Substitutions in a minibinder against a polyketide cyclase

Our target was a polyketide cyclase from Rhodanobacteraceae.

Target sequence: MTRIQVTQHIGHPAEAVWAVVGDFGGLHRWHPQVRRLDLSWEGRIRTLHLADGGRVVERLEARNDAACRCVYVLVDGSLPLAACRSTLAVHADGPACRVDWSCEFEPRREAGADVARLMEALYDEGLQALARALAIR

Starting binder sequence: MRDYRGLTAEEFVEVFFEAPERFAGIEGAEWRYLEALARLLRLIRDGADPAEVDAAQDEFFRAYQEYEAALQ

Structure prediction before any mutation:
């Protein structure tokens, strides 16, 4: 089992950032690799349609708005993962905040790529894009 | 990924249980993988107990590993 975490400082209050990243149905509005997102069964499942044509199905496991934290689990998809449990959390830092995006995962047996580096890049690209989007508006 | 890429989770579950003939010709480890996925997704749809969902997720993981091994 492998673990990675990326972190992004954002110059906005934690609650404002959580309103964006804590929306399980909103990932496509800020993550550049997510072209479309479909919700199923009252938001218990999301299907991500990736820019490269890939697909990811994830289930929402836990959401705690007071703690600005959510946990979700990979069900199936095109990523080279057999298992993945991801956490998004926003931590207040005075008038700003810190966003931590982490996962614990098991690569598929046949994965030929550095899966940890892939996941770090995916999360980092997303958080950088989020920071840019909030800085503009 | 497999030819299922165009289906949402909702569509896949509906087709698997209501029109299984759409999967005719799929056998062995691939069938068991799809069956485990469909069962897991149906439990999530129905709001099943978290422990039951976790158990079905483990079953799906093992079925996927078996299918992946068969692709060698």
């Amino acid at each position: 089992m492998t673990r990675i975490q990326v972190t992004q400082h954002i110059g906005h209050p934690a609650e404002a950032v959580w309103a964006v990243v804590g929306d399980f149905g909103g990932l496509h509005r800020w993550h550049p690799q997510v072209r479309r997102l479909d919700l199923s069964w009252e938001g218990r499942i999301r299907t991500l349609h990736l820019a490269d044509g890939g697909r990811v199905v994830e289930r929402l496991e836990a959401r705690n708005d007071a703690a600005c934290r959510c946990v979700y689990v990979l069900v199936d998809g095109s990523l080279p993962l057999a298992a993945c449990r991801s956490t998004l959390a926003v931590h207040a830092d005075g008038p700003a905040c810190r966003v931590d995006w982490s996962c614990e995962f098991e690569p598929r047996r046949e994965a030929g790529a550095d899966v940890a580096r892939l996941m770090e890049a995916l999360y980092d690209e997303g958080l950088q894009a989020l920071a840019r989007a909030l800085a503009i508006r | 990924m497999r030819d299922y890429r165009g289906l949402t989770a909702e569509e896949f579950v509906e087709v698997f249980f209501e029109a299984p003939e759409r999967f005719a010709g799929i056998e062995g480890a691939e069938w068991r993988y799809l069956e485990a996925l469909a069962r897991l997704l149906r439990l999530i749809r129905d709001g099943a107990d978290p422990a039951e969902v976790d158990a079905a997720q483990d079953e799906f993981f093992r079925a996927y590993q078996e299918y992946e091994a068969a692709l060698q």

The structures and binding effects here all came from model predictions, so experiments might tell a different story.

We began with E68M, in the binder's third helix. The starting design had no reliable placement on the target, so Glu68 had no partners we could name. When we introduced E68M, what we saw was looser predicted binding. The variant could not be placed reliably either, leaving no contacts to explain the result. The starting design remained the baseline, our best so far.

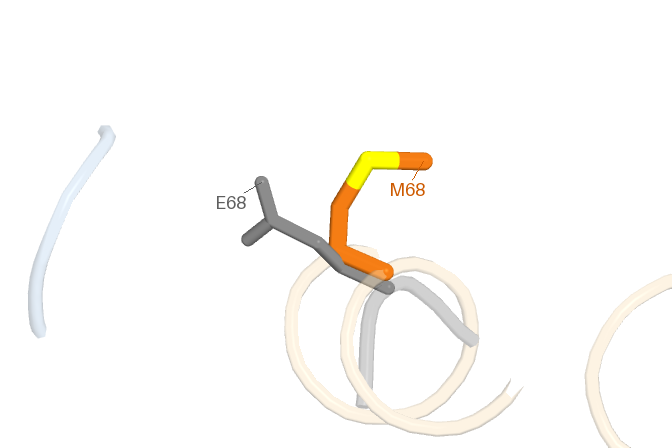
E68M, with the old binder laid onto the new pose, the old side chain gray and the new one orange; target residues are blue in close-ups, but none is near enough here. Only one of the repeated predictions is pictured each time, with dashes for its possible hydrogen bonds; only those that persist from model to model count as bonds in the text.

Round two was A9P, in the first helix, where Ala9 likewise had no assignable contacts. What happened to predicted binding was that it went up sharply. The binder now took a definite position, with Pro9 against the target's Trp41, Ile45 and Val57. Proline's compact ring probably suited this hydrophobic patch, and its rigid backbone may have steadied the start of the helix. This became the baseline.

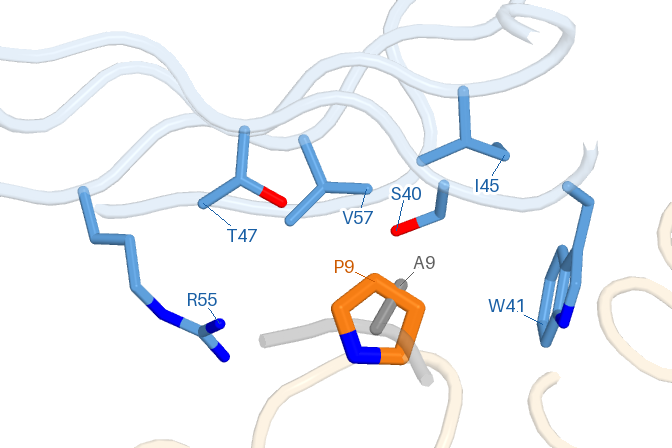
A9P, with target residues including Trp41, Ile45 and Val57.

Round three was Y64R, in the third helix. Tyr64 had rested against the target's Ala82 and Arg108. Once Y64R was in the sequence, modelled affinity was higher. Arg64 formed a salt bridge with target Asp76 and a hydrogen bond to the backbone of Gly77, although it sat near the like charge of Arg108. The binder's Glu68 also traded its contacts with target Arg109 for a salt bridge with Arg108. A long, flexible side chain may have fitted this spot better than a ring, and we carried Arg64 forward.

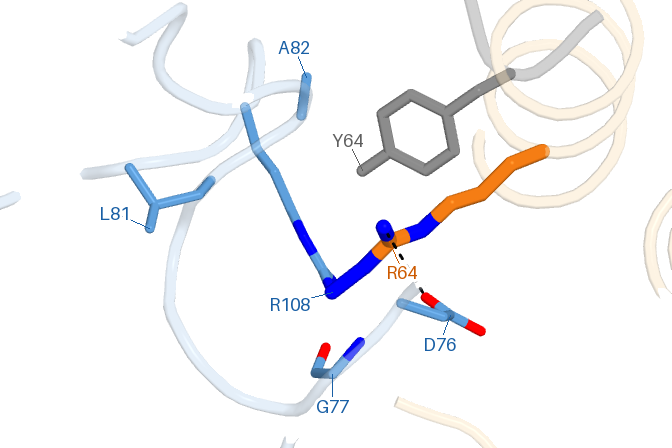
Y64R, with the target's Asp76, Gly77, Ala82 and Arg108.

Round four was E10Q. In the first helix, Glu10 had hydrogen-bonded to target Ser40 and leaned on both Ser40 and Trp41. So here was the deal with this variant: it was predicted to bind about the same. Gln10 kept only the Trp41 contact, suggesting that the bond to Ser40 contributed little. The baseline stood.

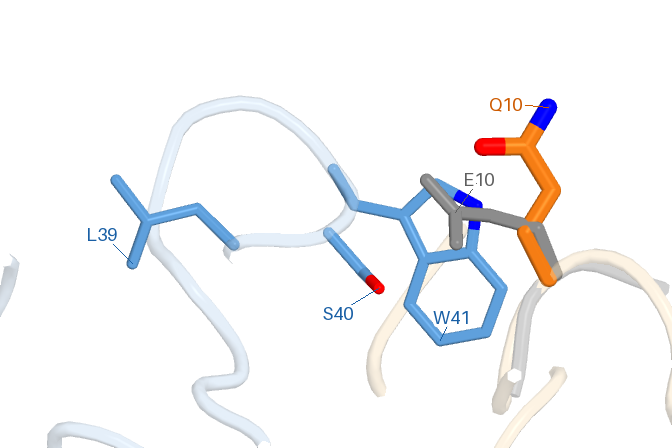
E10Q, beside the target's Leu39, Ser40 and Trp41.

Round five combined Y33R+V53D. Tyr33, in the second helix, had hydrogen-bonded to target Asp76, while Val53, in the third, lay against target Arg59. When we introduced the pair, we saw steady predicted binding. Arg33 found no lasting partner and Asp53 only grazed Arg59, but the binder's Gln57 gained a hydrogen bond to the backbone of target Val75. That gain may have offset the losses. Neither substitution was kept.

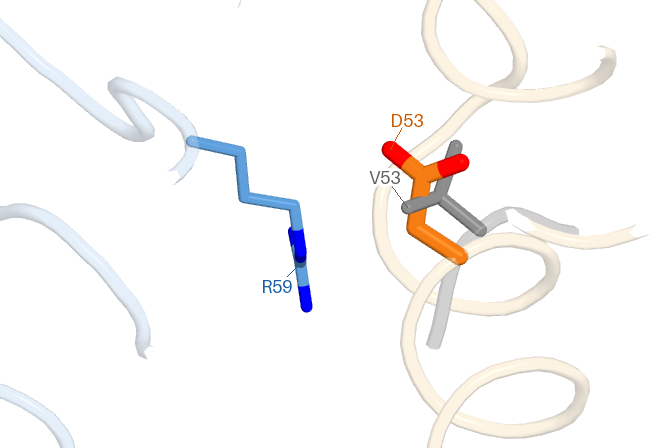
V53D, beside the target's Arg59.

Round six was R64H, replacing the arginine that bonded to the target's Asp76 and Gly77. What happened to computed binding was that it went down. His64 merely brushed the target's Asp76, Leu81 and Arg108. Its shorter, stiffer side chain probably could neither reach the polar partners nor pack well in compensation. We kept Arg64.

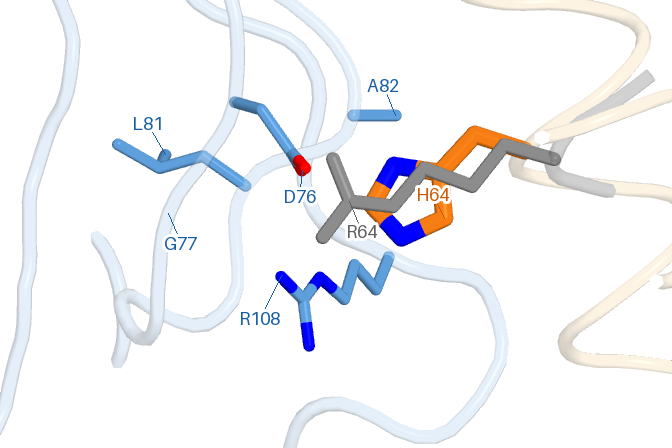
R64H, with the target's Asp76, Gly77, Leu81 and Arg108.

Round seven was V53F+R64W. Val53 had touched target Arg59, and Arg64 had held target Asp76 and Gly77. Once both were in the sequence, predicted affinity was far lower, and the binder had no dependable placement. The bulky rings may have crowded the interface, though we could not separate their effects. The baseline was unchanged.

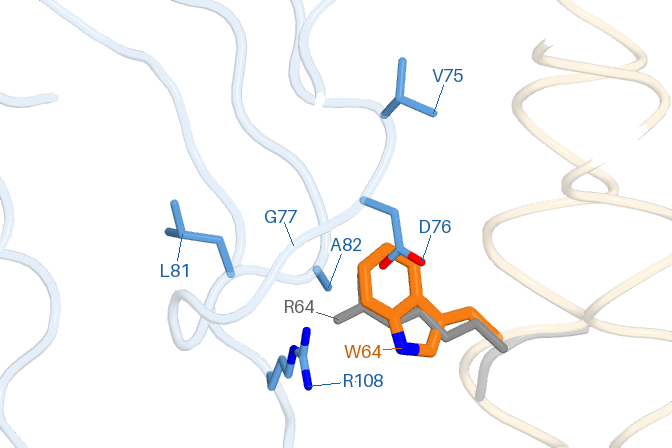
R64W, with the variant laid onto the earlier design's pose near the target's Asp76, Gly77 and Arg108.

Round eight was P9H+R64N. Pro9 had been sitting against target Trp41, with Arg64 paired to target Asp76. Here was the deal with this variant: it was predicted to bind far worse. No trustworthy arrangement of the complex emerged. Putting a larger polar ring at position 9 while shortening position 64 plausibly disturbed both ends of the interface, but neither could be blamed alone. We dropped the pair.

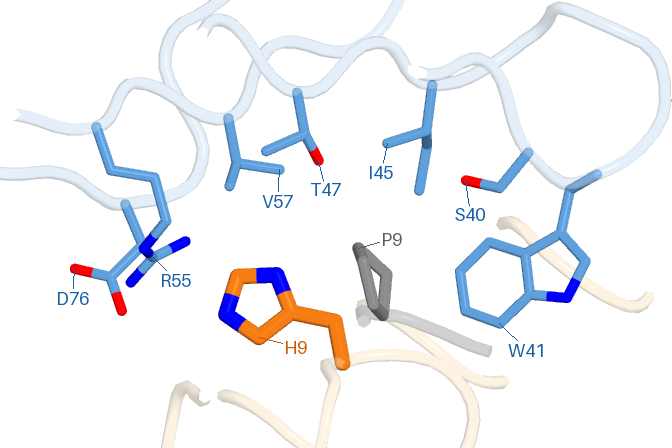
P9H, with target residues including Trp41, Ile45 and Val57.

Round nine was L41R+R45L, in the second helix, where the binder's Leu41 and Arg45 both pressed against the target's Trp41. When we introduced these, we saw much looser binding in the prediction, and the binder's position became uncertain. One possible reason was the cost of burying a charge where leucine had been, although the loss of Arg45 could also have mattered. Both original residues stayed.

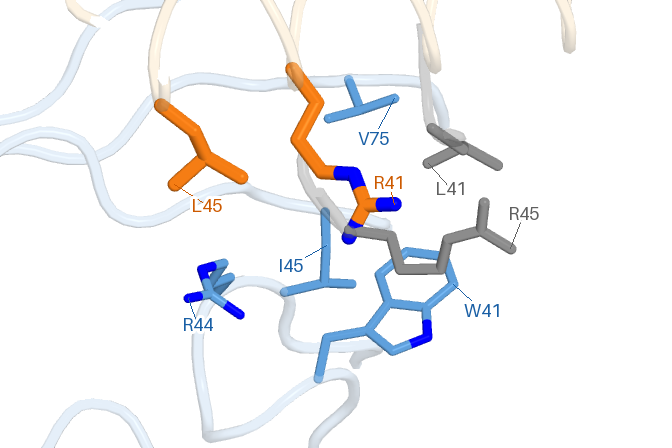
L41R+R45L, with the variant laid onto the earlier design's pose beside the target's Trp41, Arg44, Ile45 and Val75.

Round ten was E10A, trimming the glutamate that touched target Ser40 and Trp41. What happened to predicted binding was that it stayed put. Ala10 still met Trp41, while the binder's Pro9 gained contact with target Val57 and its Gln72 bonded to target Glu110. Again the Ser40 hydrogen bond looked dispensable. The baseline kept Glu10.

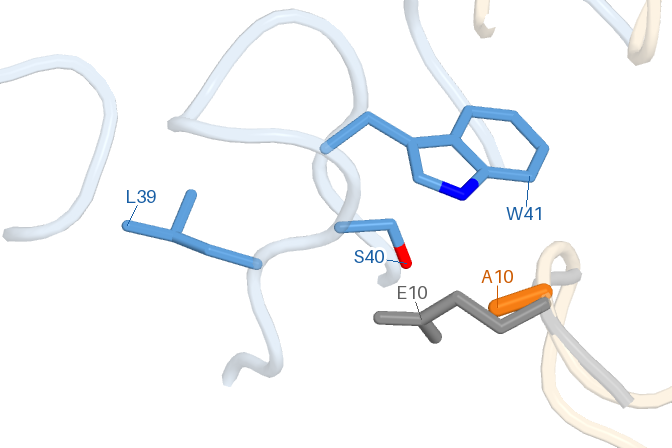
E10A, beside the target's Leu39, Ser40 and Trp41.

Round eleven was R45S+V53Y. Arg45 had lain against target Trp41, and Val53 against target Arg59. Once the pair was in the sequence, expected affinity was lower. Ser45 still touched Trp41 and made a backbone hydrogen bond to target Arg44, and Tyr53 hydrogen-bonded to Arg59. However, the binder's Asp54 lost its salt bridge with that same Arg59. The new bonds may not have repaid the lost charge pair, and we set the variant aside.

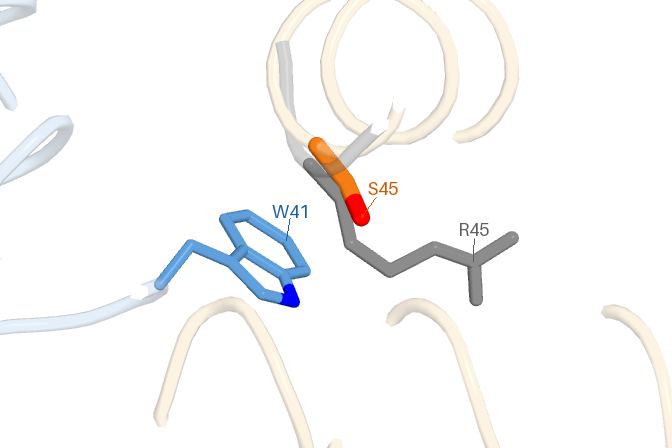
R45S, beside the target's Trp41.

Round twelve was F60Q+F61W, in the third helix. Phe60 had rested on target Asp76, and Phe61 on target Ala82. So here was the deal with this variant: it was predicted to bind better. Gln60 hydrogen-bonded to Asp76, while Trp61 covered the target's Ala82 and Ala83 and bonded to the Ala82 backbone. The binder's Tyr33 and Leu37 also settled against Asp76. Tryptophan offers a broader ring and a hydrogen-bond donor, and glutamine plausibly suited a carboxylate better than phenylalanine did, so either could have helped. Both entered the baseline.

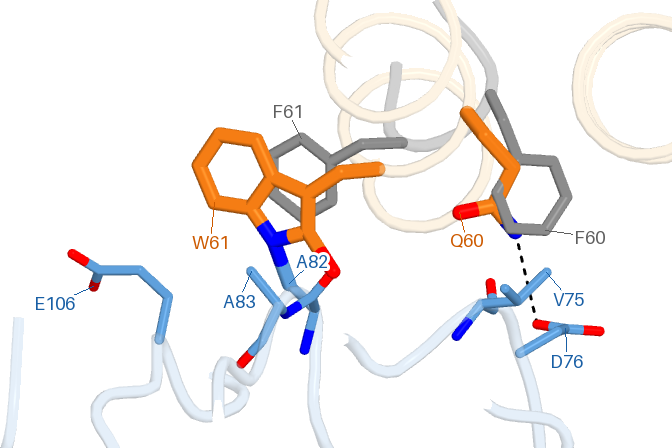
F60Q+F61W, with the target's Val75, Asp76, Ala82 and Ala83.

Round thirteen was Q57L+R64Y. In the third helix, Gln57 had hydrogen-bonded to target Arg59, and Arg64 had engaged target Asp76 and Gly77. When we introduced them together, we saw far looser computed binding, with no reliable binding geometry. Tyrosine had already trailed arginine at position 64, and removing the polar group at 57 may have compounded that. The baseline held.

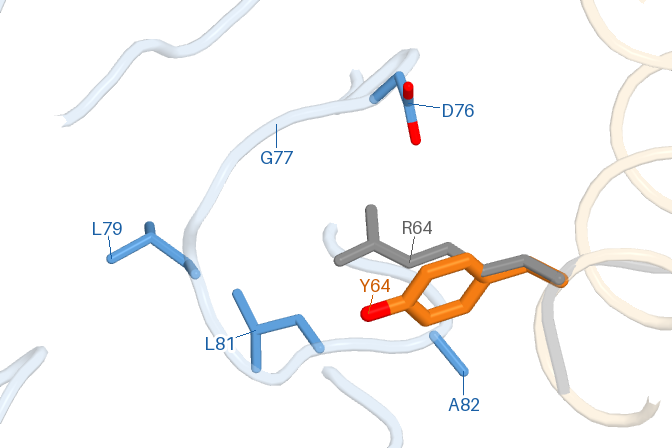
R64Y, with the variant laid onto the earlier design's pose near the target's Asp76, Gly77, Leu79 and Leu81.

Round fourteen was R5P+Q57F. Arg5, in the binder's opening loop, had made a backbone hydrogen bond to target Arg55, and Gln57 had bonded to target Arg59. What happened to predicted binding was that it fell steeply. The binder could no longer be placed with confidence. Proline may have reshaped the loop, or a hydrophobic residue at 57 may again have been unwelcome. We kept neither.

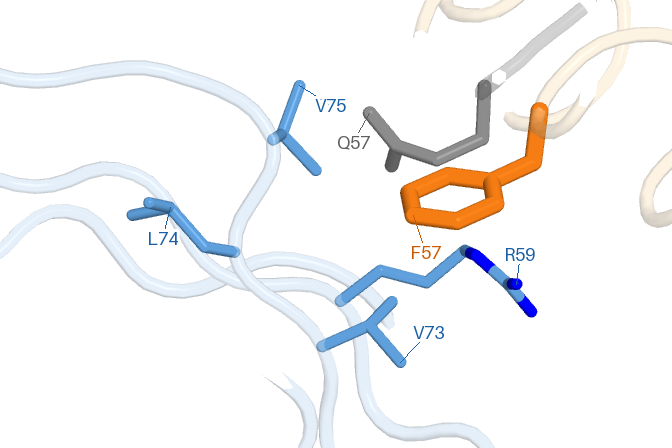
Q57F, with the target's Arg59, Val73, Leu74 and Val75.

Round fifteen was E10M, returning to the glutamate next to target Ser40 and Trp41. Once E10M was in the sequence, modelled affinity was lower. Met10 touched only Trp41, and at target Arg44 the binder's Ile44 lost its packing while Arg45 gained a backbone hydrogen bond. Glutamine and alanine had given up Ser40 without penalty, so the contacts did not clearly explain this drop. Glu10 stayed.

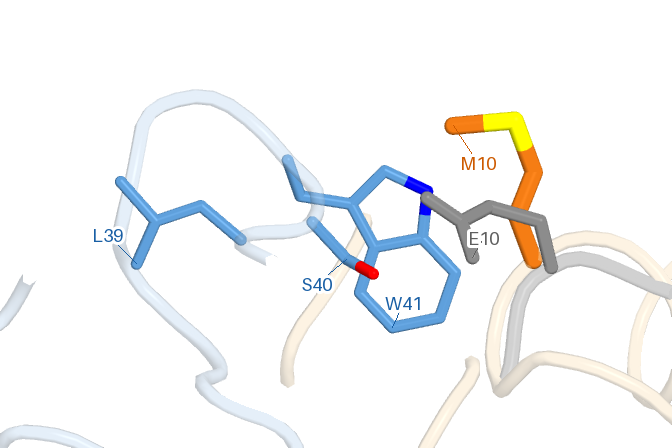
E10M, beside the target's Leu39, Ser40 and Trp41.

Round sixteen was R64M, replacing the partner of target Asp76 and Gly77. Here was the deal with this one: it was expected to bind about the same. Met64 lay against target Arg108, and the binder's Glu68 gained a salt bridge with target Arg109. Length and flexibility, which methionine shares with arginine, thus seemed more important here than positive charge. The baseline retained Arg64.

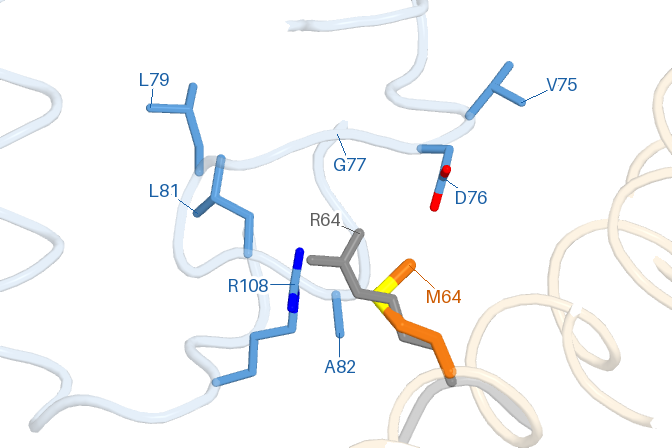
R64M, with target residues including Asp76, Gly77 and Arg108.

Round seventeen was Q72N, at the binder's tail, where Gln72 had no persistent contact with the target. When we introduced it, we saw steady predicted binding. Asn72 only skimmed target Arg109, so this position was probably too peripheral to matter much. We did not carry it forward.

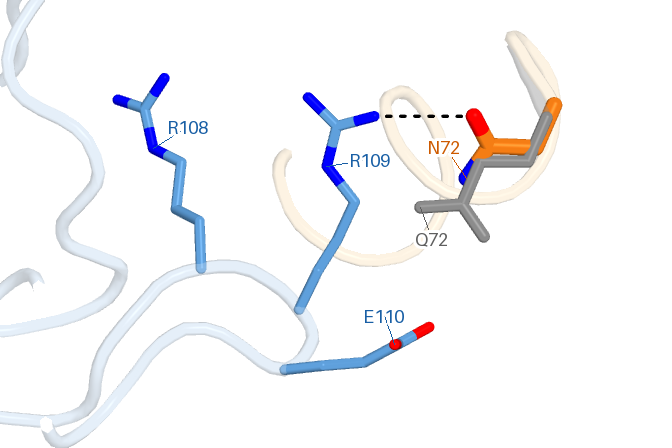
Q72N, near the target's Arg108, Arg109 and Glu110.

Round eighteen was Q60M+E68M. Gln60 had hydrogen-bonded to target Asp76, and Glu68 had lain against target Arg108 in a salt bridge. What happened to predicted binding was that it went up. Met60 packed against target Val75, as the binder's Leu37 and Leu40 now did too, and Met68 nestled among the target's Pro80, Leu81, Ala82 and Arg108. The added hydrophobic packing probably outweighed the lost polar bonds. E68M alone had hurt in round one, so either it needed an already settled interface or Met60 supplied the gain. The pair joined the baseline.

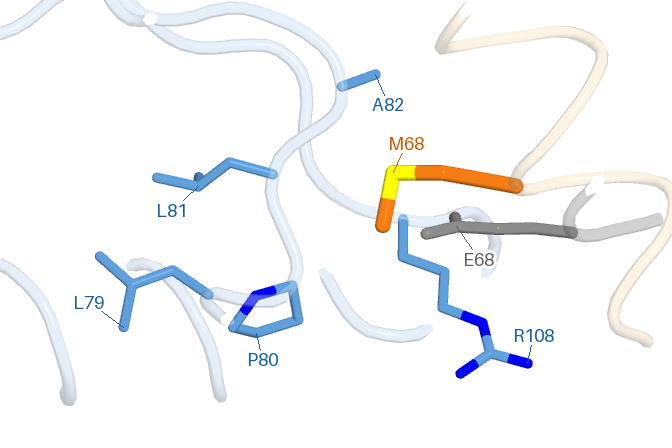
E68M, with the target's Pro80, Leu81, Ala82 and Arg108.

Round nineteen was P9Y+W61Q. Pro9 had touched target Trp41, while Trp61 by now spanned the target's Val73, Ala83, Cys84 and Arg85 and bonded to the Leu74 backbone. Once these were in the sequence, computed affinity was far lower. Tyr9 met target Val57 and Asp76 instead of Trp41, Gln61 kept only Ala83, and the binder's Leu40 and Leu41 came away from target Val75. A bulkier residue at 9 and a smaller one at 61 may together have unseated the binder. We kept the baseline.

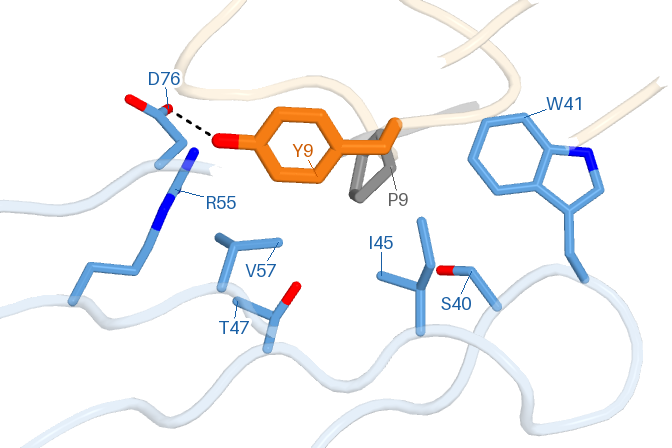
P9Y, with target residues including Trp41, Val57 and Asp76.

The best design overall came from round eighteen. It differed from the start by A9P+F60M+F61W+Y64R+E68M and was predicted to bind far better.

Final binder sequence: MRDYRGLTPEEFVEVFFEAPERFAGIEGAEWRYLEALARLLRLIRDGADPAEVDAAQDEMWRARQEYMAALQ

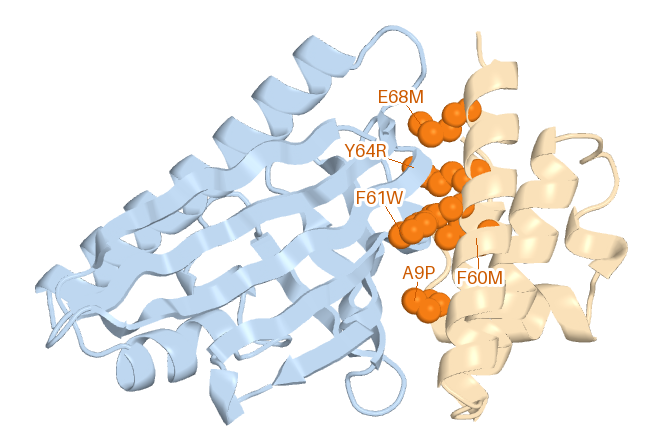
The whole final complex, with the target pale blue, the binder pale orange and the side chains that differ from the start as orange spheres.

So what did this target want from a binder? The predictions favored compact, nonpolar packing around its Trp41, above all from proline at binder position 9, with Val13, Leu41 and the long side chain of Arg45 alongside. They favored hydrophobic cover for target Val75 from the binder's Leu37, Leu40, Leu41 and Met60. The best design also had a broad aromatic ring at 61 over the target's strands and a methionine at 68 against the loop around target Pro80, though the gains at 60, 61 and 68 came only in pairs.

At binder position 64, the predictions favored a long, flexible side chain, either arginine reaching target Asp76 or methionine lying against target Arg108. They also appeared to favor keeping the binder's Asp54 and Gln57 as polar partners for target Arg59. Binder position 10 tolerated glutamine or alanine, and 72 tolerated asparagine. The predictions argued against histidine or tyrosine at 64 and methionine at 10 and, on the weaker evidence of paired substitutions, against aromatic rings at 9 or 53, a charge at 41, hydrophobic residues at 57 and giving up the ring at 61.